# Reading substitutions in a nanobody against an ABM domain protein

A glutamate sits on a β-strand in the company of several leucines, an acidic side chain in largely nonpolar surroundings. It is the most distinctive residue of the site studied here, on an ABM domain-containing protein from Actinomycetes. The binder is a 124-residue nanobody, with binding loops CDR1, CDR2 and CDR3.

Target sequence: MTTNQNTNQNTDGAGSDEPVALYGFLTPKDGHREQLRELLASLVEPSRSHRGSLVYRLQEQEDGRFFLYELWASRAELALHHGTAVLKDVLARLPEHLAGAPEAYEGRLVGE

Starting nanobody: QVQLQESGGGLVQPGSSLRLSCAASGFRFDVYGMHWVRQAPGKGPEWVSSISGNGATINYATSVKGRFSISRDNPSKTLYLQMNSLRPEDSAVYYCAAQYAWQFGPGAGNLAYRGQGTQVTVSS

Co-folded model of the target and the binder:
């Protein structure tokens, strides 16, 4: 039975036990910059405290976009994070404050 | 209020093509990542493909890579799956699904909404 297990959600690249980097930009609607800042900031502590979170950094850019960088120990840990009720509730509210689609990218660590 | 309606399924022979569509309403389609997920009888759900809200990031399951192509048209709020070189193993109910606005790489993470599905049957 496939539930919210990592293996059903991980189809590309290296195996699910490798670190995975995610990053991207979110652009606020006119007049929503403060609200978006507050909403994104509310994700930081829950995400950093989650098992497998190695880096979780939120930055406000000079042009008003927000940059988010995440490093997770594995896709399995990332999938568990995405399944938490707190994160789901916050993420469901994001579209109200966004001017358009987030820019989202994935990468792998190179070197140690 | 939120609706996702899949269409385009059918009964076809191996090697055929089908194009699935998913009509969306009731939410900010352009800010959600979209996915196709399929479920064959007696099996759990299997993630097929994803596309980010702006279309810049696309991923496929290894079982369909090279044969299937996902796309979206944000003005018409429609998601597509072009399925070529269909095999009996592709037989399933196909669902479109929306991921929460923040998109973090491939896979069907936390799906917020899912449609009712369209049946694809590939048999000789």
């Amino acid at each position: 039975m496939t539930t919210n297990q990592n293996t059903n959600q991980n189809t590309d690249g290296a195996g699910s036990d490798e670190p995975v980097a995610l990053y991207g930009f979110l652009t606020p609607k006119d007049g929503h910059r403060e609200q978006l800042r507050e909403l994104l900031a509310s994700l930081v502590e829950p995400s950093r405290s989650h098992r497998g979170s190695l880096v979780y950094r939120l930055q406000e850019q000079e042009d008003g976009r927000f940059f988010l960088y995440e490093l997770w120990a594995s896709r399995a840990e990332l999938a568990l994070h995405h399944g938490t009720a707190v994160l789901k509730d916050v993420l469901a509210r994001l579209p109200e404050h966004l001017a358009g689609a987030p820019e989202a990218y994935e990468g792998r660590l190179v070197g140690e | 209020q939120v609706q996702l309606q899949e269409s385009g399924g059918g009964l076809v022979q191996p090697g055929s093509s089908l194009r699935l569509s998913c009509a969306a309403s009731g939410f900010r389609f352009d800010v959600y990542g979209m996915h196709w997920v399929r479920q064959a009888p007696g099996k759990g759900p299997e993630w097929v493909s994803s596309i980010s809200g702006n279309g810049a990031t696309i991923n496929y399951a290894t079982s369909v890579k090279g044969r299937f192509s996902i796309s979206r048209d944000n003005p018409s709020k429609t998601l597509y799956l072009q399925m070529n070189s269909l095999r009996p193993e592709d037989s399933a109910v196909y669902y479109c699904a929306a991921q929460y606005a923040w998109q973090f790489g491939p896979g069907a993470g936390n799906l917020a909404y899912r449609g009712q599905g369209t049946q694809v049957t590939v048999s000789s």

All structures and outcomes here come from computation, and none from experiment. Residues are numbered sequentially along each chain, without an antibody numbering scheme. Every substitution is in the nanobody, and each variant is built on the best design so far.

## Variant 1

True or false: Y100→D in CDR3 would cost the nanobody some of its binding. True, predicted binding falls. An aromatic ring gives way to a short acidic side chain, but neither the starting design nor this variant can be placed reliably on the target, so no contact explains the loss.

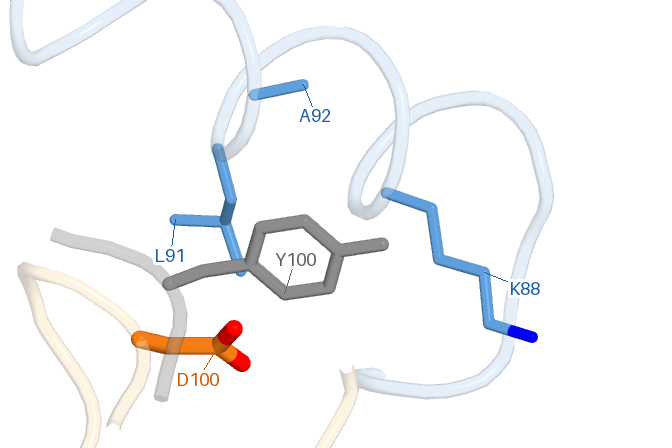
Y100→D is shown with the old side chain in gray, the new one in orange and target residues K88, L91 and A92 in blue. Dashes in these pictures mark polar contacts in a single prediction; the text follows the consensus of the predictions, so the two can differ.

## Variant 2

Do R28→T, N59→Y and G107→Y compromise recognition of the target? Yes, recognition is predicted to suffer. CDR1 loses a positive charge, while CDR2 and CDR3 each gain a bulky ring. Without a dependable model of the complex, the cause stays open.

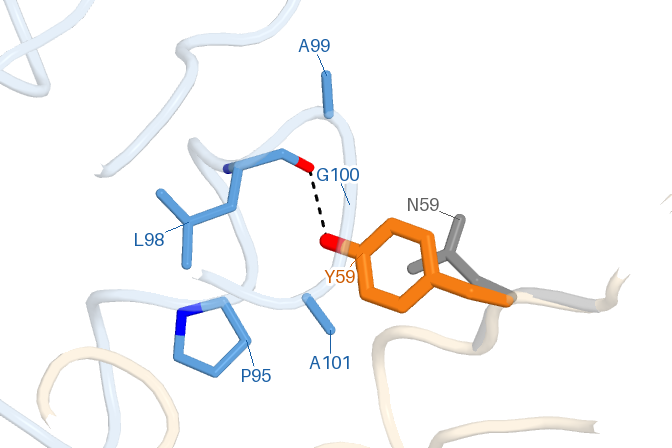
N59→Y appears with target P95 and L98 through A101, with the old binder laid onto the new pose.

## Variant 3

Do N59→K, Y100→D and F104→L together hurt or help binding? Neither, by prediction, and the starting design stays. Since Y100→D alone is unfavorable, the CDR2 lysine or the CDR3 leucine may offset it, though the placement is too uncertain to show how.

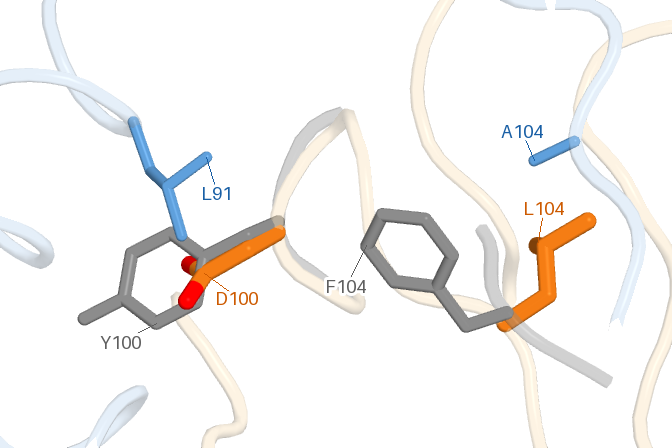
F104→L and Y100→D appear with target L91 and A104, with the old binder laid onto the new pose.

## Variant 4

Do V31→L, N59→D and Y100→Q compromise binding relative to the best design so far? Yes, computed binding is weaker. The variant enlarges a nonpolar side chain in CDR1, adds an acid to CDR2 and removes a ring from CDR3. It yields no trustworthy contacts to tell these effects apart.

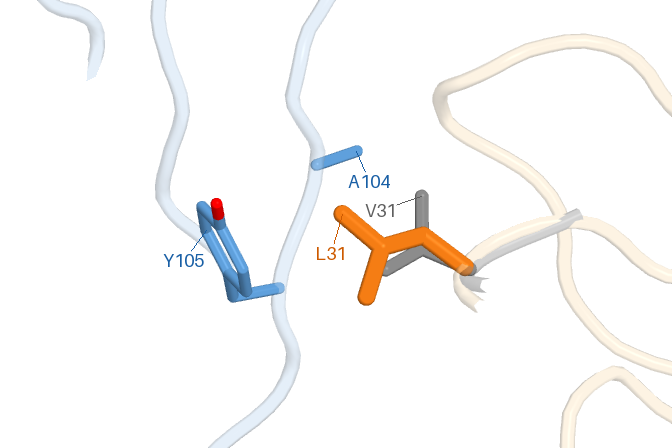
V31→L appears with target A104 and Y105, with the old binder laid onto the new pose.

## Variant 5

Would you keep or drop the variant with N54→S, F104→Y and G109→N? It could go either way, as predicted binding hardly shifts, and the starting design is retained.

This time the nanobody does settle into a defined position. Its Y104 rests against target strand residues L22 and A104, its S54 grazes target A101 and P102, and its N109 finds no lasting partner. A clearer pose need not bring better predicted binding.

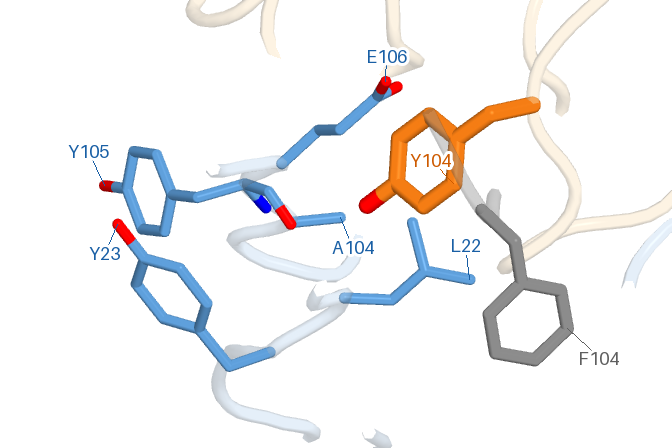
F104→Y appears with target L22, Y23 and A104 through E106, with the old binder laid onto the new pose.

## Variant 6

True or false: R28→E, A101→V and Q103→G would cost the nanobody some binding. True, the model predicts a loss. A charge is reversed in CDR1, while CDR3 gains a branched side chain and a flexible glycine. The complex is too poorly defined to blame any one of them.

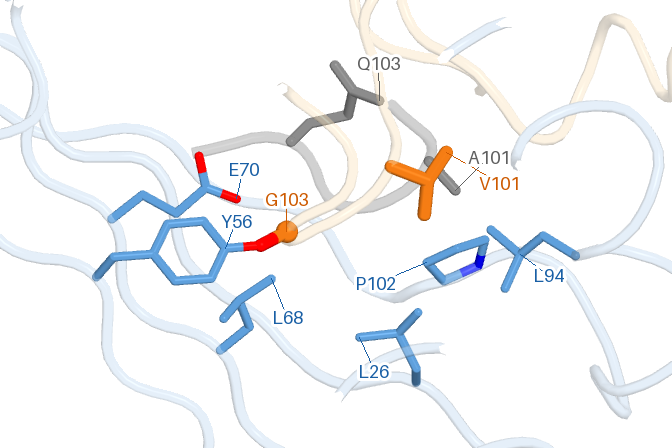
A101→V and Q103→G appear with target L26, L68, E70, L94 and P102, with the old binder laid onto the new pose.

## Variant 7

Do R28→V, D30→N and F104→W compromise recognition of the target? Yes, modelled recognition declines. CDR1 gives up both a positive and a negative charge, and CDR3 takes on a larger ring. Again, no reliable contacts account for the result.

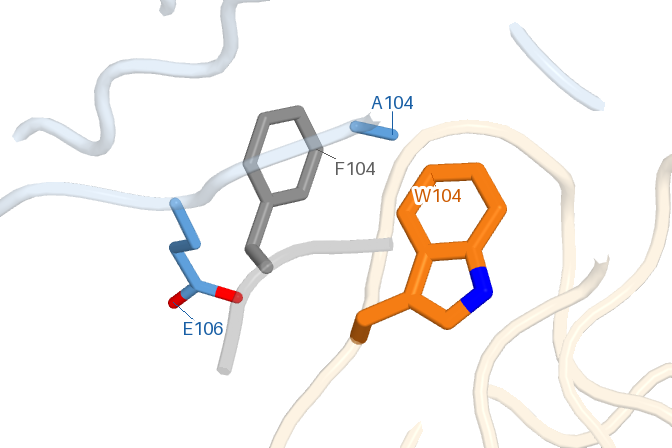
F104→W appears with target A104 and E106, with the old binder laid onto the new pose.

## Variant 8

Do D30→T, N54→F and Y100→I hurt or help binding? They are predicted to hurt. Each loop becomes less polar, which might seem to suit a leucine-rich site, yet no credible placement emerges and the reason is unclear. The starting design remains the best so far.

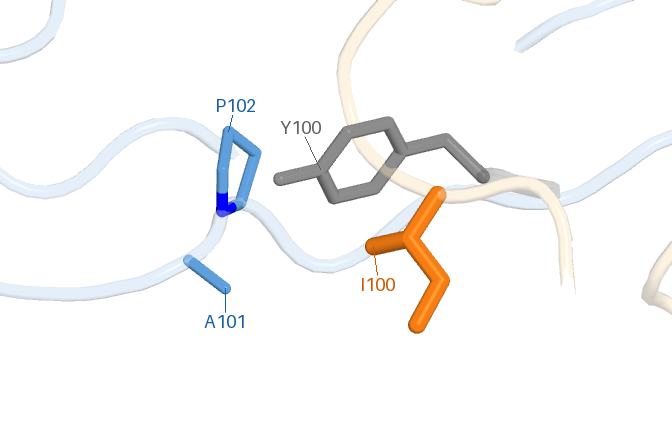
Y100→I appears with target A101 and P102, with the old binder laid onto the new pose.

## Variant 9

Do Y100→D, A101→V and A108→L, all in CDR3, compromise binding relative to the best design so far? No, predicted binding improves, and all three are carried forward.

The nanobody now has a defined pose, with D100 against target helix residue L91 and V101 against target P95 and P102. Valine's branched hydrocarbon is a plausible match for those proline rings. Nanobody L108 makes no consistent contact. Both Y100→D and A101→V appear in earlier, weaker variants, so the gain probably depends on the combination.

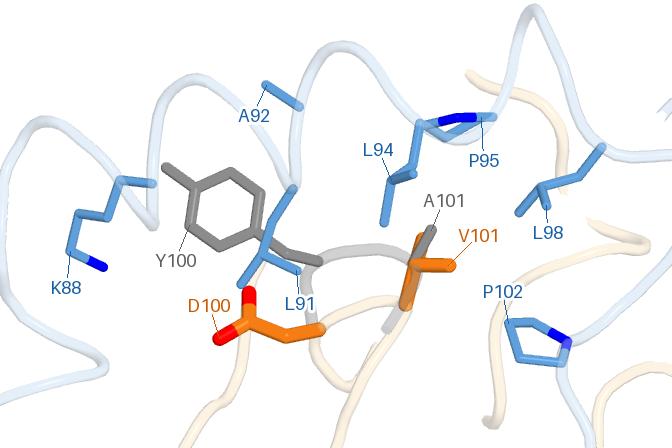
A101→V and Y100→D are shown with target K88, L91, L94, P95 and P102.

## Variant 10

Would you keep or drop the variant with G53→T, F104→L and N110→R? Drop it; predicted binding suffers badly.

Beforehand, nanobody F104 lies against target L22 and E106, N110 hydrogen-bonds to target H82, and G53 skims target A101. Afterward, the pose is no longer dependable. A long, charged arginine may be unable to reproduce the asparagine's bond, but the other substitutions could matter as much.

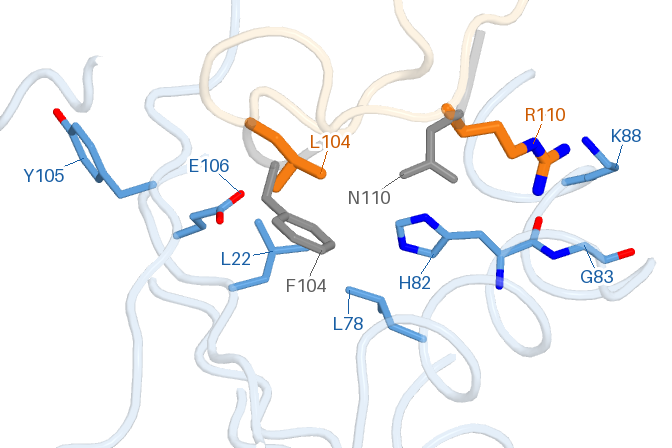
F104→L and N110→R are overlaid on the earlier design's pose, with target L22, L78, H82, K88 and E106.

## Variant 11

True or false: G53→Y, A56→Y and F104→E would cost the nanobody some binding. True, and the predicted loss is large.

The variant has no well-defined placement. Glutamate replaces a nanobody ring that touches target L22 and E106, so it may both forfeit nonpolar contact and repel the target's acid. The CDR2 tyrosines could also crowd the interface, although G53 only brushes the target and A56 has no regular contact.

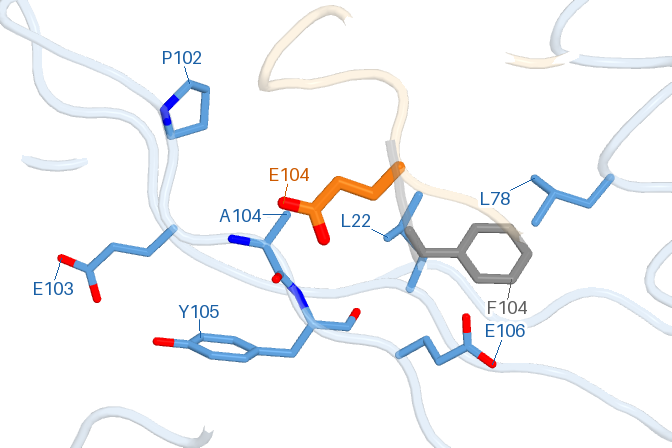
F104→E is overlaid on the earlier design's pose, with target L22, L78 and P102 through E106.

## Variant 12

Do V31→F, G33→T and Q103→G compromise recognition of the target? No, recognition is predicted to improve, and this becomes the best design so far.

In CDR1, V31 touches target P95, G100 and A101, whereas the larger F31 meets P95, L98 and G100, perhaps covering this nonpolar stretch better. Nanobody position 33 has no stable contact either way. Its Q103 grazes target L22, and G103 lightly touches H82 and A104 as well.

The pose shifts: nanobody D100 gains a hydrogen bond to target H82, while R28 loses its hydrogen bonds to the backbone of target P95 and L98. No single substitution can claim the improvement.

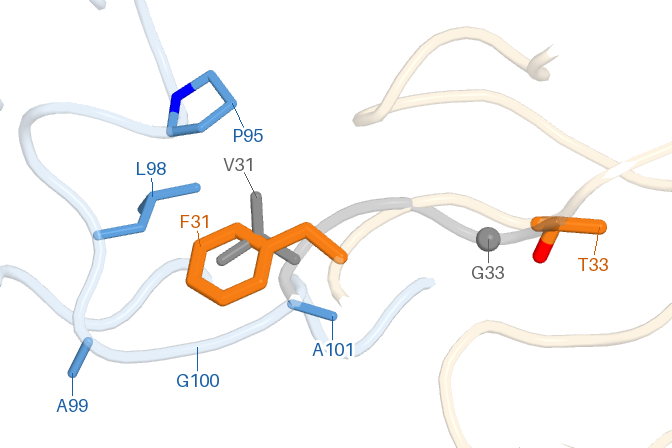
V31→F and G33→T are shown with target P95 and L98 through A101.

## Variant 13

Do D100→F, W102→R and F104→P hurt or help binding? They hurt severely in the prediction.

In the best design so far, nanobody W102 nestles among target L22, Y23, G24, L26, L68, P102 and A104, and hydrogen-bonds to E70, the strand glutamate. Arginine could pair with an acid but probably suits those nonpolar neighbors poorly. Also removed are the aspartate that bonds to target H82 and the ring that meets target L22, L78 and E106. No reliable pose survives.

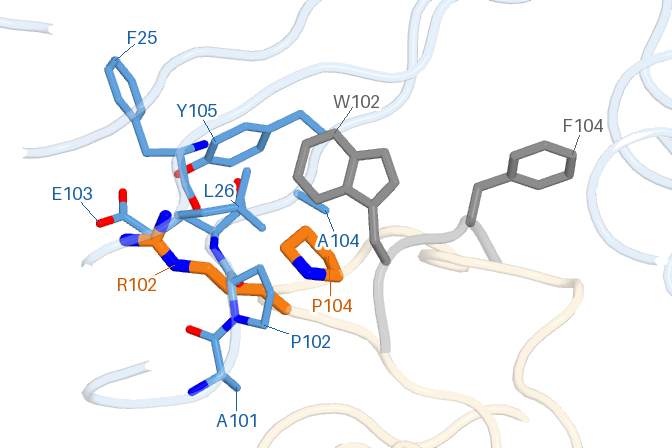
W102→R and F104→P are overlaid on the earlier design's pose, with target F25, L26 and A101 through Y105.

## Variant 14

Do Y32→W, F104→E and G105→K compromise binding relative to the best design so far? Yes, computed binding drops sharply.

Nanobody Y32 leans on target P95 before the change, while G105 has no persistent contact. The variant cannot be placed with confidence. As in variant 11, an acid at nanobody position 104 may be ill suited to the target's leucines and E106, but neither variant tests it alone.

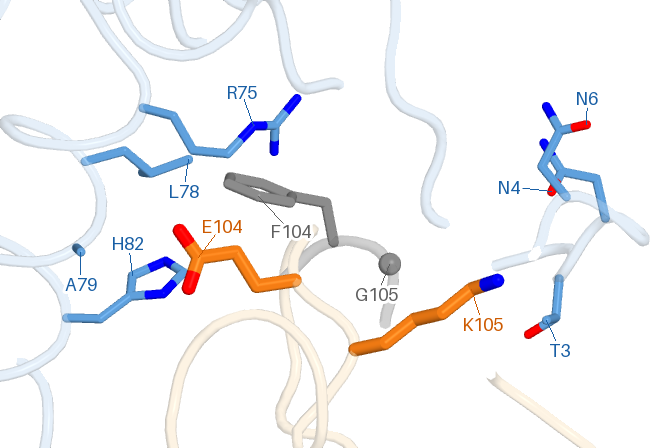
F104→E and G105→K are shown with target N6, R75, L78, A79 and H82.

## Variant 15

Would you keep or drop the R28→K variant? Keep it; predicted binding improves, and the lysine is carried forward.

Both side chains at this CDR1 position touch target P95 and lie near the like charge of target K29. Lysine also reaches target E96, whose acidic character may suit it. The pose shifts too, so although this substitution earns the credit, part of its benefit may arise elsewhere in the interface.

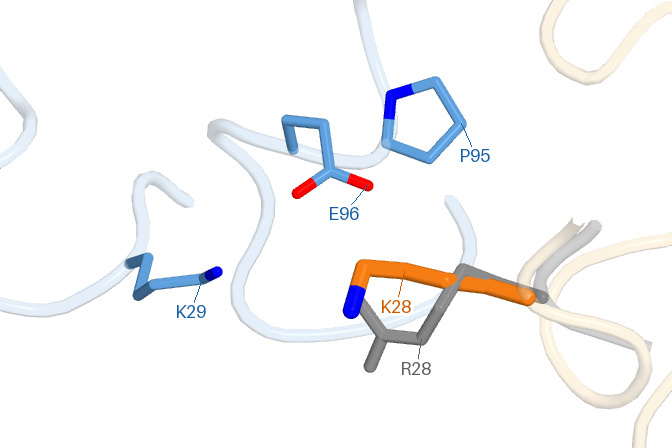
R28→K is shown with target K29, P95 and E96.

## Variant 16

True or false: S52→H, T57→N and D100→W would cost the nanobody some binding. True, it is expected to lose a great deal.

By now, nanobody D100 forms a salt bridge with target K88, alongside its hydrogen bond to H82 and its contact with L91. Bulky, neutral tryptophan cannot supply that charge pairing, and the pose becomes uncertain. S52 and T57 in CDR2 have no firm target contacts, which makes D100→W the likeliest cause, though an unproven one.

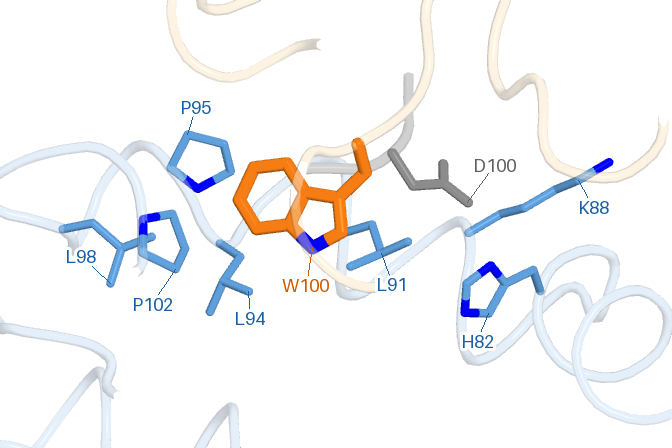
D100→W is shown with target H82, K88, L91, L94 and P95.

## Variant 17

Do V101→P, W102→R and G109→D compromise recognition of the target? Yes, modelled recognition is far poorer.

Nanobody V101 sits against target L94, P95 and P102, next to W102 with its bond to target E70, while G109 has no steady partner. With all three replaced, no convincing pose remains. Placing a charged arginine among the strand leucines is a plausible cause, and proline may also constrain the loop.

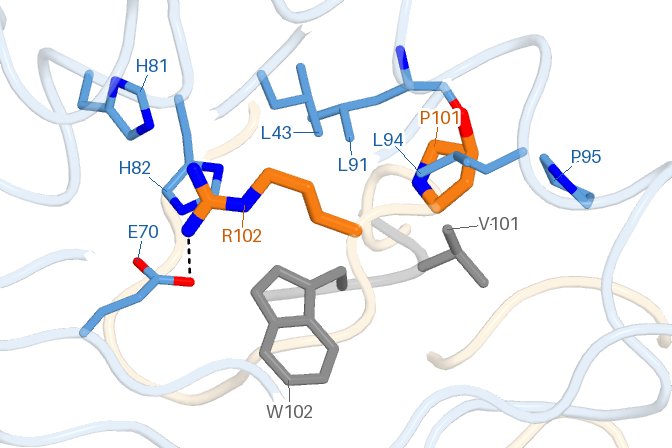
W102→R and V101→P are shown with target E70, H82, L91, L94 and P95.

## Variant 18

Do V101→P, F104→P and G109→D hurt or help binding? They hurt predicted binding, and the variant is set aside.

In a shifted pose, nanobody P101 touches target L91 and P95, giving up L94 and P102. P104 meets target L78 and H82, whereas F104 reaches R75, L78 and E106. Nanobody D109 brushes target A79 and F31 picks up target A99, but D100 loses its hydrogen bond to H82.

Variant 17 shares V101→P and G109→D and fares much worse, suggesting that W102→R is more damaging than F104→P in this setting.

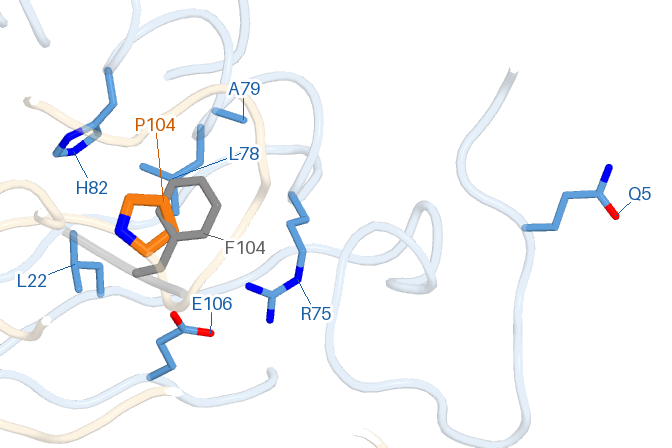
F104→P is shown with target L22, R75, L78, H82 and E106.

## Variant 19

Do S52→T, W102→F and L111→G compromise binding relative to the best design so far? Yes, predicted binding is far weaker.

The nanobody adopts a different pose. Its F102 touches target G24, L26, L68 and E70, but misses tryptophan's contacts with L22, Y23, P102 and A104 and has no ring NH to donate to E70. The backbone hydrogen bond between nanobody L111 and target K88 also disappears, while position 52 stays disengaged. An aromatic ring alone seems insufficient at position 102, although L111→G may share the blame.

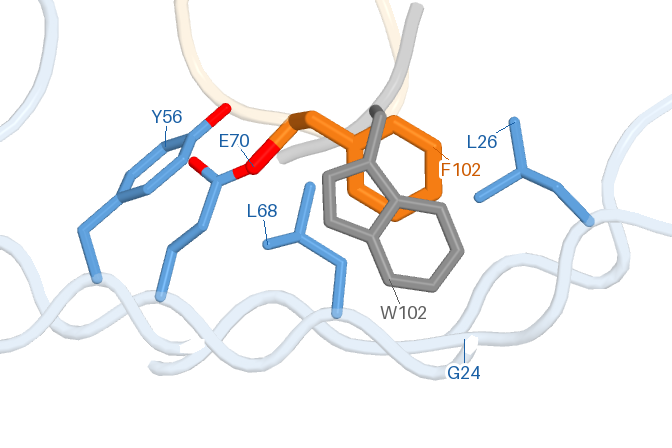
W102→F appears with target G24, L26, Y56, L68 and E70, with the old binder laid onto the new pose.

## The best design overall

Variant 15 is the best design, with predicted binding far better than at the start. It carries R28→K, V31→F, G33→T, Y100→D, A101→V, Q103→G and A108→L, and its interface is modelled with moderate confidence.

Final nanobody: QVQLQESGGGLVQPGSSLRLSCAASGFKFDFYTMHWVRQAPGKGPEWVSSISGNGATINYATSVKGRFSISRDNPSKTLYLQMNSLRPEDSAVYYCAAQDVWGFGPGLGNLAYRGQGTQVTVSS

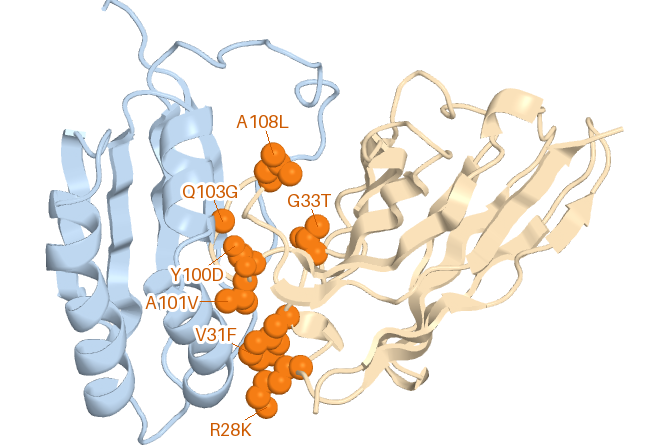
The whole final complex shows the target in pale blue and the nanobody in pale orange, with side chains that differ from the start as orange spheres.

## What this target wants from a binder

The predictions favor an interface built around CDR3. Tryptophan at nanobody position 102 offers both a broad ring for the target's nonpolar strand residues and a hydrogen bond donor for E70. Around it, they favor a small branched side chain at 101 for target L94, P95 and P102, and phenylalanine at 104 for target R75, L78 and E106. Aspartate at 100 suits target H82 and K88, although it is unfavorable as a lone change to the starting design. Nanobody G105 and L111 add backbone hydrogen bonds to target E106 and K88, respectively.

CDR1 gathers around target P95, with aromatic rings at nanobody positions 31 and 32 and lysine preferred to arginine at 28.

The predictions argue against replacing nanobody W102 with arginine or phenylalanine, exchanging an engaged D100 for a large aromatic residue, or putting glutamate or proline at 104. Each of these cautions comes from variants with several substitutions, so it is firmer for the combination than for any single residue.